Client: The target is a GCN5-related N-acetyltransferase from Qipengyuania: MSRENLVDQWFALTRERMPGLAEQRDWPVRMDHCFMRILLDNALGAKWNDEIPAPAYRNVPPEVIERAIALGEAAISGDEDLAELNRNSLGWRGKG

The starting nanobody, numbered sequentially along its chain, is: QVQLVESGGGLVQAGGSLRLSCAASGSTSSIHARGWYRQAPGKQRELVAVIVNGRYADYADSVEGRSTISSDNAKNTVYLQLSSLKPEDTAVYYCNAERWPSGDWYSYTDYWGQGTQVTVSS

Structure prediction before any mutation:
């Protein structure tokens, strides 16, 4: 998969698709940067910002972005619990 | 070849605002990302803001909530609005453009402006 296609999928997921579903799904977050945080943290099992310099689309390895996309798709389908993923992310960041 | 020219830097009081501009010329039709990085003395260059495919904005944590990146495609110009400026925002701000060649994930071409100094007085 090309960089252009993967990065476009990533932004479409986190900036458009998941924010657009958040109210209907009663998800604990609504804003696009929250989805990026949740998915990258869970793909790494840690606060992603401690591991990789910003911006994520440029510096995160493609296999990690692919895992993050898969988590987001699973949250949309209901196979993953976004609230649990959010709790994981906040826990690694000392917030929760 | 892509040429980037920054403007809008200068001396600003803490709490103030500024707008940086980056005009691009040359072979600009295939630029995948455009943005702003900054470098303070003795520090590494760091992201400030980027707009990807002219559509998706991403911001460094340090400027989130007080910065806006935007583009004007007709003028081939990208803008960075910074507000609530702090002395730690003092740096040389560099405009960046990225071109991504097909087929090689880790390869891309960076174009950089010459930089514009922003100094925030306390």
């Amino acid at each position: 998969m090309s960089r252009e296609n993967l990065v476009d999928q990533w932004f479409a997921l986190t900036r458009e698709r998941m924010p657009g579903l958040a109210e209907q799904r009663d998800w604990p977050v609504r804003m696009d940067h929250c989805f990026m945080r949740i998915l990258l943290d869970n793909a790494l099992g840690a606060k992603w910002n401690d591991e990789i310099p910003a911006p994520a689309y440029r510096n995160v390895p493609p296999e990690v972005i692919e895992r993050a996309i898969a988590l987001g798709e699973a949250a949309i389908s209901g196979d993953e619990d976004l609230a649990e993923l959010n709790r994981n992310s906040l826990g690694w960041r000392g917030k929760g | 070849q892509v040429q980037l020219v920054e403007s809008g830097g200068g001396l600003v009081q803490a709490g103030g605002s500024l707008r940086l501009s980056c005009a691009a010329s040359g072979s600009t039709s295939s630029i995948h990302a455009r943005g702003w990085y900054r470098q303070a003395p003795g520090k590494q260059r760091e992201l400030v803001a980027v707009i990807v495919n002219g559509r998706y904005a991403d911001y460094a944590d340090s400027v989130e909530g007080r910065s806006t990146i935007s583009s004007d495609n007709a003028k081939n110009t990208v803008y960075l609005q910074l507000s609530s400026l702090k002395p730690e925002d003092t740096a040389v701000y560099y405009c960046n453009a990225e071109r991504w060649p097909s087929g090689d994930w880790y390869s891309y071409t960076d174009y950089w402006g010459q930089g514009t100094q922003v100094t925030v007085s306390s």

Consultant: All structures and binding effects here are computed rather than measured, and they may be mistaken.

Client: What does V50->L, in the binder's CDR2, do to the interaction with the target?

Consultant: Nothing notable; the interaction is predicted to hold. V50 rests against the target's Y57, and the longer leucine also reaches its P55. Elsewhere, the binder's D58 meets the target's F11 and its S107 gains a backbone hydrogen bond to the target's R3. These additions bring no clear benefit, so valine stays.

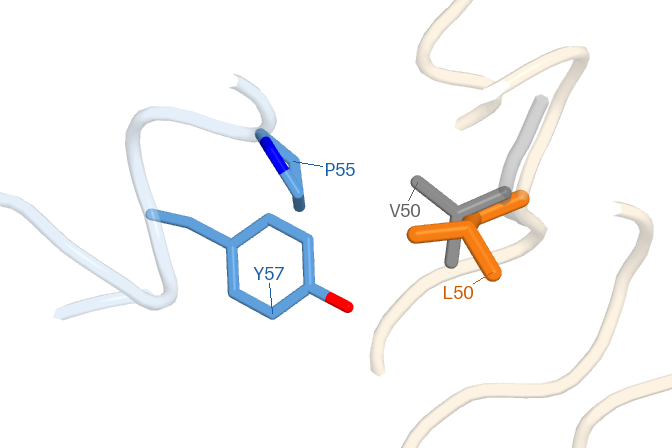
V50->L beside the target's P55 and Y57, with the old side chain gray, the new one orange and target residues blue. Only one of the repeated predictions is pictured each time, with dashes for its possible hydrogen bonds; only those that persist from model to model count as bonds in the text.

Client: Is V52->A, also in CDR2, harmful or helpful?

Consultant: Very harmful, by the prediction. V52 packs against two aromatic rings on the target, F11 and Y57, and with alanine no reliable binding pose emerges. A lone methyl group probably leaves this hydrophobic spot underfilled.

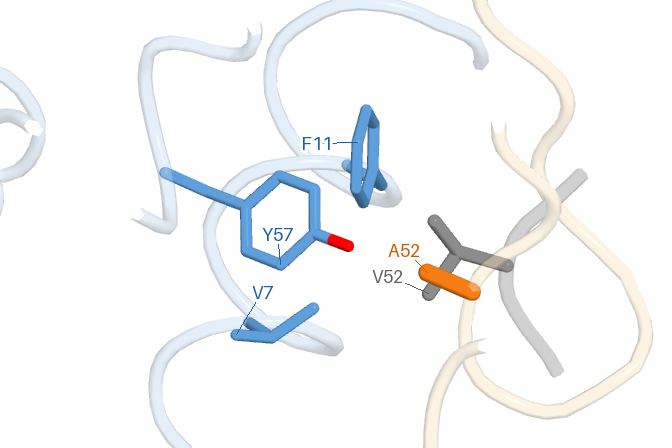
V52->A with the target's V7, F11 and Y57.

Client: Would swapping the best design so far for the E98->N candidate improve our hit?

Consultant: No, it is a predicted setback. E98, in CDR3, lies against the target's Y57 and R58, hydrogen bonding to the first and forming a salt bridge with the second. The shorter, neutral asparagine only grazes Y57, and the binder's Y108 loses its hydrogen bond to R58. Both reach and charge seem to matter.

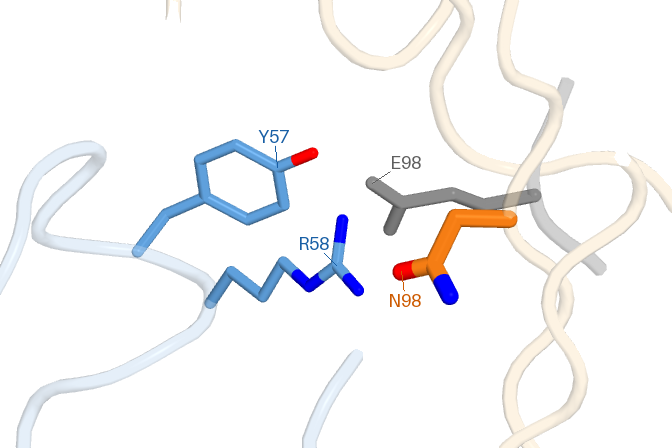
E98->N with the target's Y57 and R58.

Client: Does Y56->I in CDR2 weaken binding?

Consultant: Yes, sharply, in the prediction. The binder's Y56 lies across the target's F11, R15 and E16 and hydrogen bonds to E16. The isoleucine candidate finds no convincing pose, plausibly because a branched chain offers neither the broad ring nor the hydroxyl.

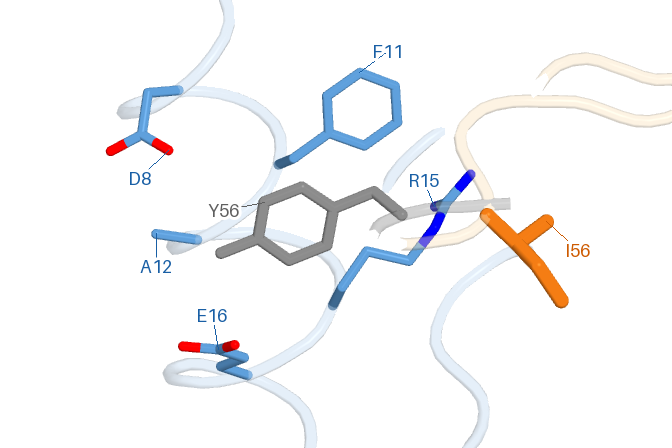
Y56->I laid onto the earlier design's pose, with the target's D8, F11, A12, R15 and E16.

Client: What is the expected affinity change for A57->T in CDR2?

Consultant: A predicted increase, making this the best design so far. Threonine keeps alanine's backbone hydrogen bond to the target's R15, and the binder's framework Y37 now touches the target's P55. The new side chain adds no contact itself, so the benefit may be indirect: threonine favors an extended backbone and could steady this stretch.

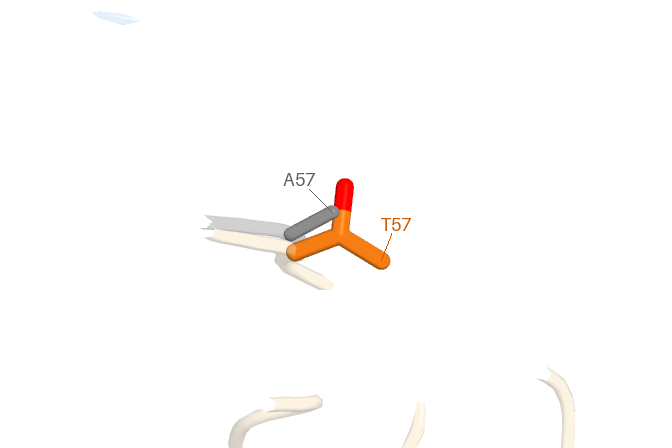
A57->T, with no target residue close enough to be drawn.

Client: With T57 carried forward, what does Y106->L in CDR3 do to the interaction?

Consultant: It is predicted to loosen it. Y106 leans on the target's P62, whereas leucine makes no lasting contact. Aromatic rings pack well against proline, and a new contact between the binder's A33 and the target's Y57 apparently cannot make up for that loss.

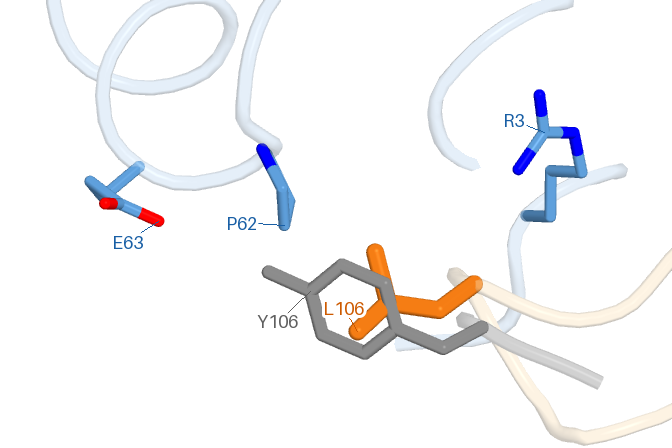
Y106->L with the target's R3, P62 and E63.

Client: Is D58->N in CDR2 harmful or helpful?

Consultant: Severely harmful, the prediction suggests. The binder's D58 forms a salt bridge with the target's R15, and with asparagine no dependable pose appears. The amide has nearly the same shape but no charge, so it may give up that attraction while offering nothing in return.

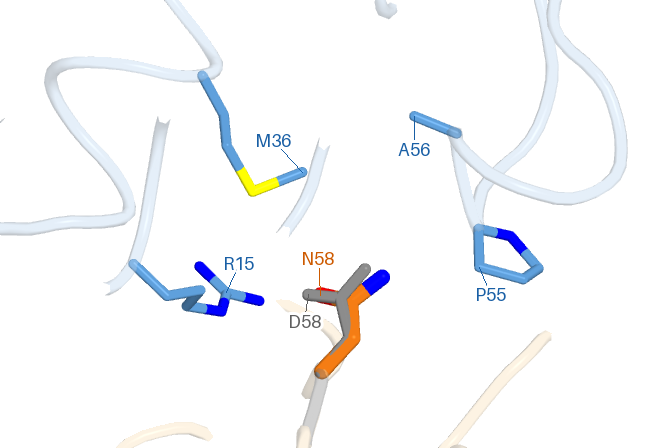
D58->N laid onto the earlier design's pose, with the target's R15, M36, P55 and A56.

Client: Would the D58->L candidate improve on the best design so far?

Consultant: No, it is predicted to be a lateral change. The salt bridge to R15 goes, but leucine nestles against the target's F11, M36 and Y57. Hydrophobic packing seems able to replace the charge pair, an option polar asparagine lacks. Aspartate stays.

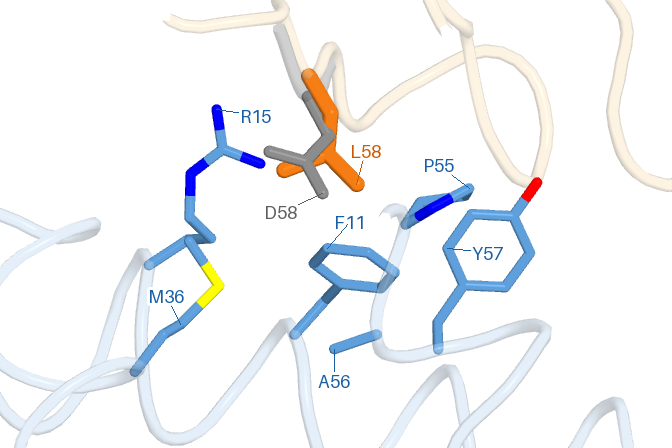
D58->L with the target's F11, R15, M36, P55, A56 and Y57.

Client: Does R55->A in CDR2 weaken binding?

Consultant: Yes, a large loss is predicted. The binder's R55 makes a salt bridge with the target's E16, and the alanine candidate cannot be placed with confidence. Alanine has neither the length nor the charge for that pairing, which may anchor the loop.

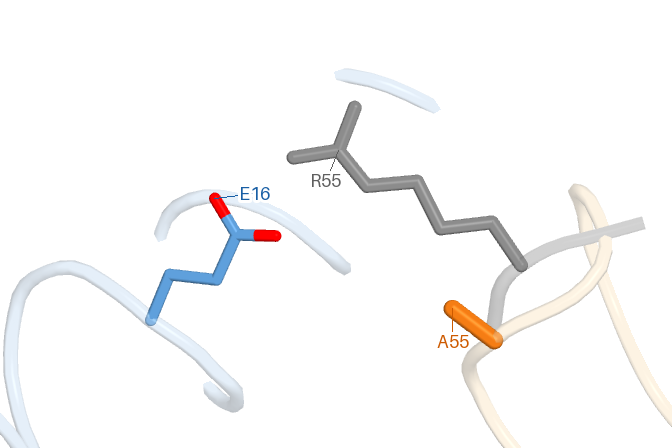
R55->A with the target's E16.

Client: What affinity change is expected for the binder's D58->P?

Consultant: A steep predicted decrease. The salt bridge with the target's R15 is no longer possible, and no credible pose emerges. Since leucine is tolerated, charge alone cannot explain this. Proline may distort the backbone right beside the binder's T57, which hydrogen bonds to R15.

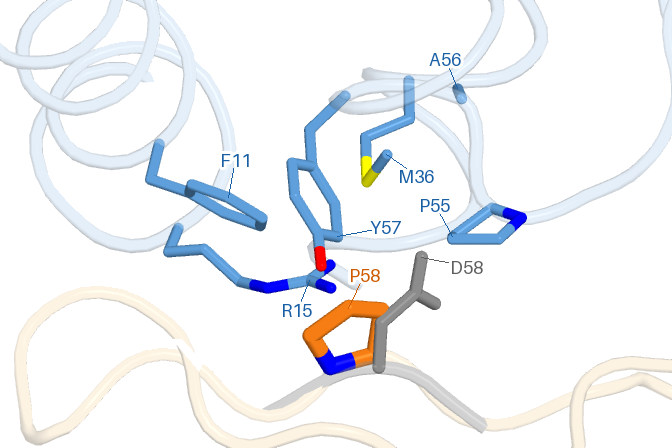
D58->P laid onto the earlier design's pose, with the target's F11, R15, M36, P55, A56 and Y57.

Client: What does N53->K in CDR2 do to the interaction?

Consultant: It is predicted to tighten it, and this becomes the best design so far. N53 only brushes the target's D8. Lysine lies along the target's E4 and forms salt bridges with both E4 and D8, while H32 in the binder's CDR1 gains a hydrogen bond to E4. These acids sit one helical turn apart, which likely suits a long, positive side chain.

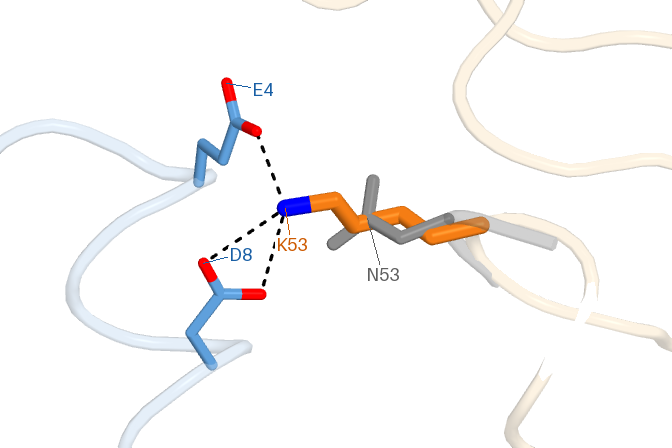
N53->K with the target's E4 and D8.

Client: With K53 carried forward, is P101->D in CDR3 harmful or helpful?

Consultant: Very harmful in this candidate, as predicted. Neither proline nor aspartate holds a steady contact with the target, yet the binder settles into a different pose. Local contacts do not explain the loss, though removing proline might change how the loop sits.

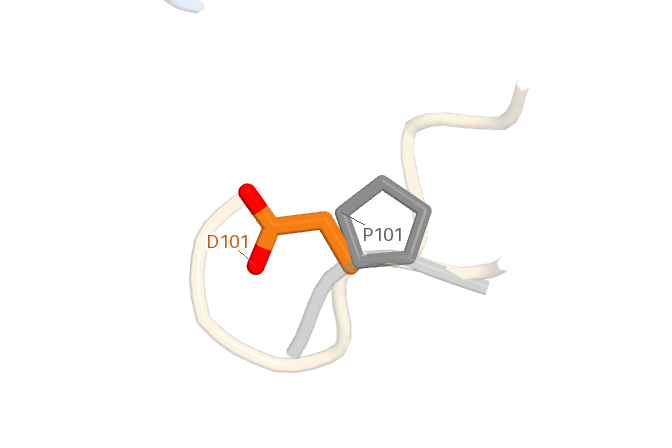
P101->D with the old binder laid onto the new pose and no target residue close enough to be drawn.

Client: Would swapping in the binder's R55->N improve our hit?

Consultant: No, it is a major predicted setback. The salt bridge to the target's E16 disappears, and asparagine merely skims the target's R15. The binder's Y56 also loses its packing and hydrogen bond with E16, and its H32 loses the hydrogen bond to the target's E4. Arginine seems to hold its neighbors in place too.

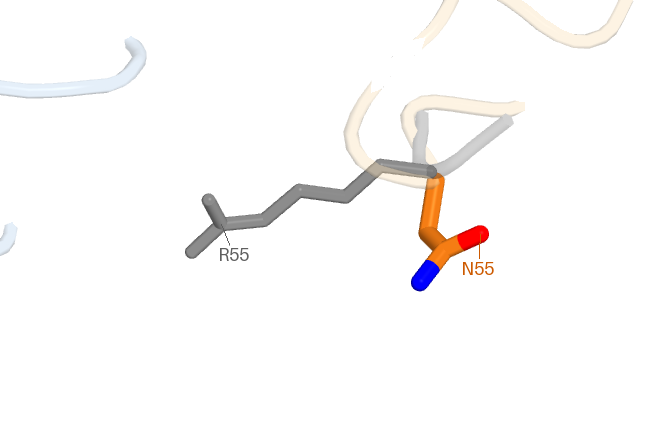
R55->N with the old binder laid onto the new pose and no target residue close enough to be drawn.

Client: Do R55->H and Y56->I in CDR2, together with N96->G in CDR3, weaken binding?

Consultant: Yes, heavily, according to the prediction. No trustworthy pose remains. The mutations remove both residues that grip the target's E16, along with N96's faint touch on the target's R58. Y56->I is damaging even alone, so it could suffice, but the individual shares cannot be separated.

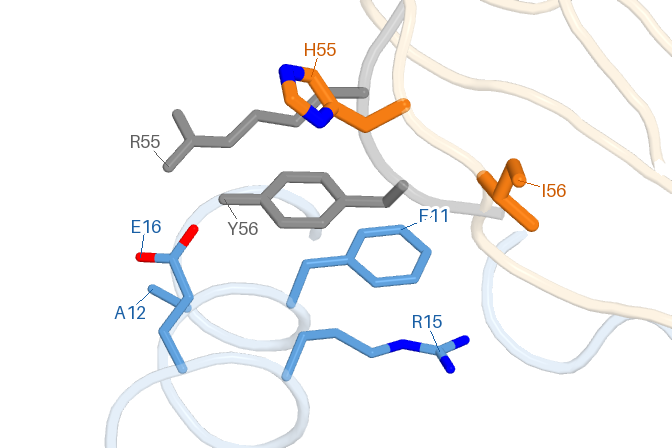
Y56->I and R55->H laid onto the earlier design's pose, with the target's F11, A12, R15 and E16.

Client: What is the expected affinity change for the binder's V52->R?

Consultant: A large predicted decrease. Valine's packing on the target's F11 and Y57 gives way to no well-defined pose. Arginine probably brings too much bulk, and a charge that is costly to bury, to this hydrophobic spot.

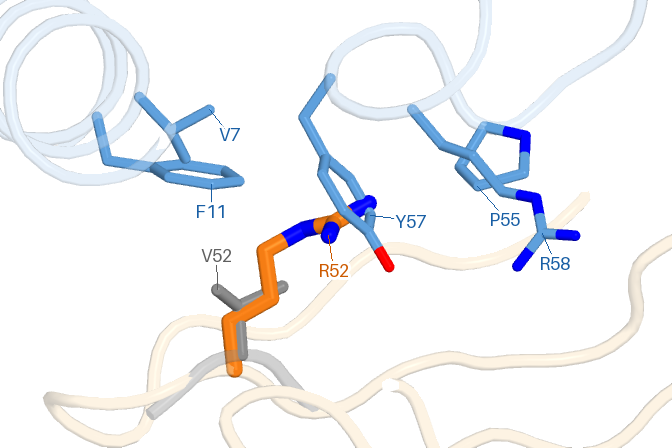
V52->R laid onto the earlier design's pose, with the target's V7, F11, P55, Y57 and R58.

Client: And what does V52->I do to the interaction?

Consultant: It is predicted to loosen it. Isoleucine still packs on the target's F11 and Y57. The binder's Y37 gains a hydrogen bond to the target's R58, but its H32 loses the one to E4. Even one extra carbon may nudge the binder, suggesting a snug, valine-sized site.

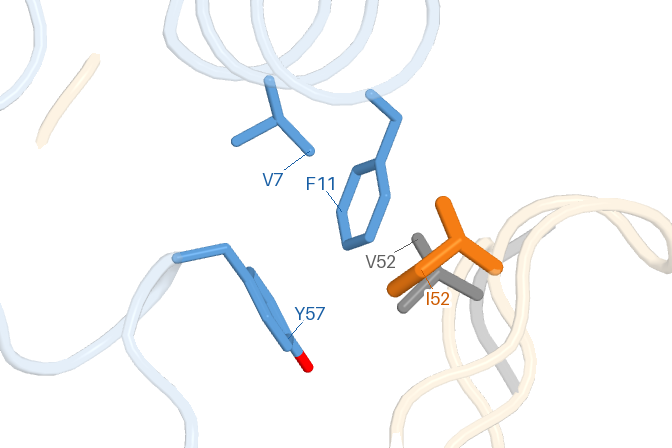
V52->I with the target's V7, F11 and Y57.

Client: Are Y56->F in CDR2 and Y106->D and Y108->D in CDR3 harmful or helpful together?

Consultant: Harmful, the prediction indicates. F56 keeps its packing on the target's F11, R15 and E16 but cannot hydrogen bond to E16. D106 gives up the target's P62, and D108 trades packing on the target's R3 and R58 for a salt bridge with R3. The binder's W105 also loses its backbone hydrogen bond to R3 and its contact with V7. The new charge pair seems outweighed, though no single mutation can be blamed.

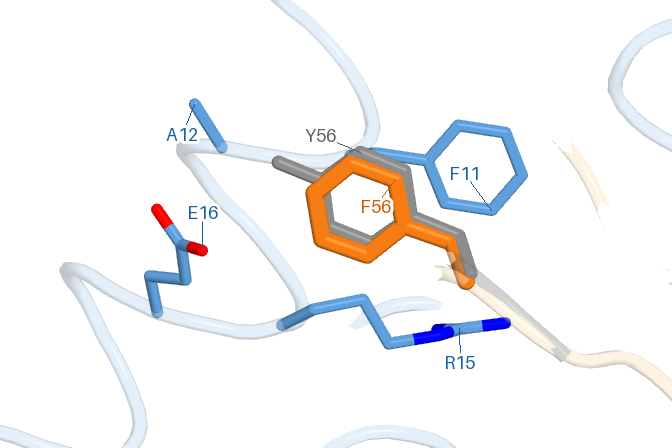
Y56->F with the target's F11, A12, R15 and E16.

Client: Would a candidate with V52->N in CDR2, plus E98->R and D110->W in CDR3, improve our hit?

Consultant: No, it is predicted to be a severe setback, with no reliable pose. E98 and D110 both form salt bridges with the target's R58; the candidate removes both and puts a positive charge there. It also sets a polar amide where valine meets the target's F11 and Y57. Any of these could contribute.

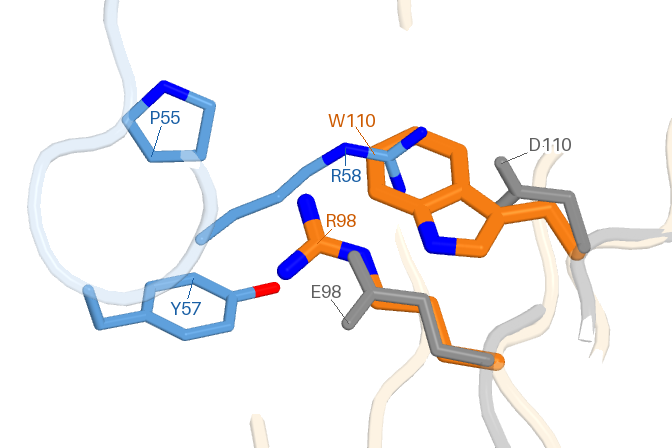
E98->R and D110->W laid onto the earlier design's pose, with the target's P55, Y57 and R58.

Client: Do K53->R in CDR2, with P101->D and Y108->R in CDR3, weaken binding?

Consultant: No, they are predicted to strengthen it, and all three are kept. R53 packs along the target's E4 and D8, retaining only the salt bridge to D8. D101 makes a backbone hydrogen bond to the target's R3, where proline has no steady contact. R108 loses tyrosine's packing on R3 but still lies against the target's R58 and hydrogen bonds to its backbone, despite the like charges of both target arginines.

The binder's Y56, D58 and framework E64 also gain contacts with the target's A12, M36 and H33, respectively. No one mutation can take the credit, and since P101->D alone fares so poorly, its effect appears to depend on context.

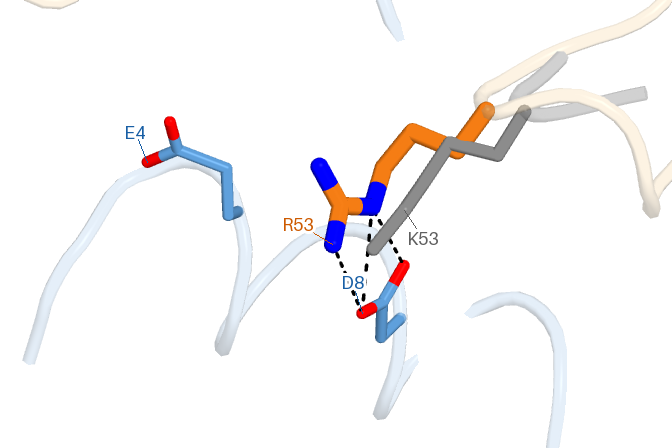
K53->R with the target's E4 and D8.

Client: Which design is best overall?

Consultant: That last candidate, predicted to bind far better than the start. It carries N53->R, A57->T, P101->D and Y108->R: QVQLVESGGGLVQAGGSLRLSCAASGSTSSIHARGWYRQAPGKQRELVAVIVRGRYTDYADSVEGRSTISSDNAKNTVYLQLSSLKPEDTAVYYCNAERWDSGDWYSRTDYWGQGTQVTVSS

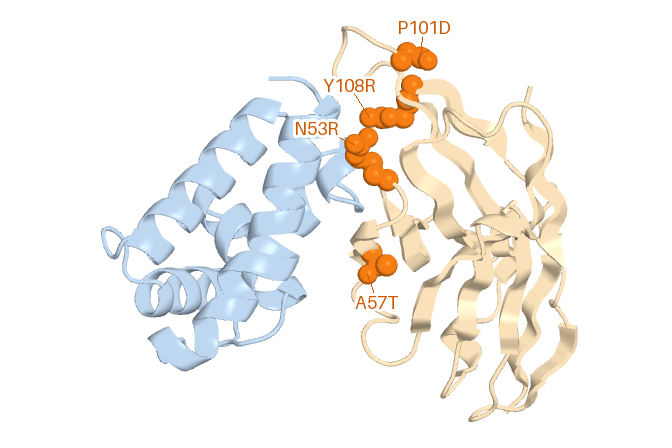
The whole final complex, with the target pale blue, the binder pale orange and side chains that differ from the start as orange spheres.

Client: What does this target want from a binder?

Consultant: The predictions favor a close hydrophobic fit ringed by charge pairs. In CDR2, that means valine at 52 against the target's F11 and Y57, a long positive side chain at 53 for its E4 and D8, and R55 and Y56 for its E16. Threonine is preferred to alanine at binder position 57. Position 58 takes either aspartate for the target's R15 or leucine for the hydrophobic surface nearby.

In CDR3, the favored design pairs the acids E98 and D110 with the target's R58. W100 and W105 cover the target's helix around R3 and V7, although neither is tested by mutation. Tyrosine does better than leucine at 106, and D101 and R108 are supported only in combination with R53.

The predictions argue against resizing V52, shortening and neutralizing R55 or E98, removing the ring of Y56, putting asparagine or proline at binder position 58, and introducing P101->D on its own.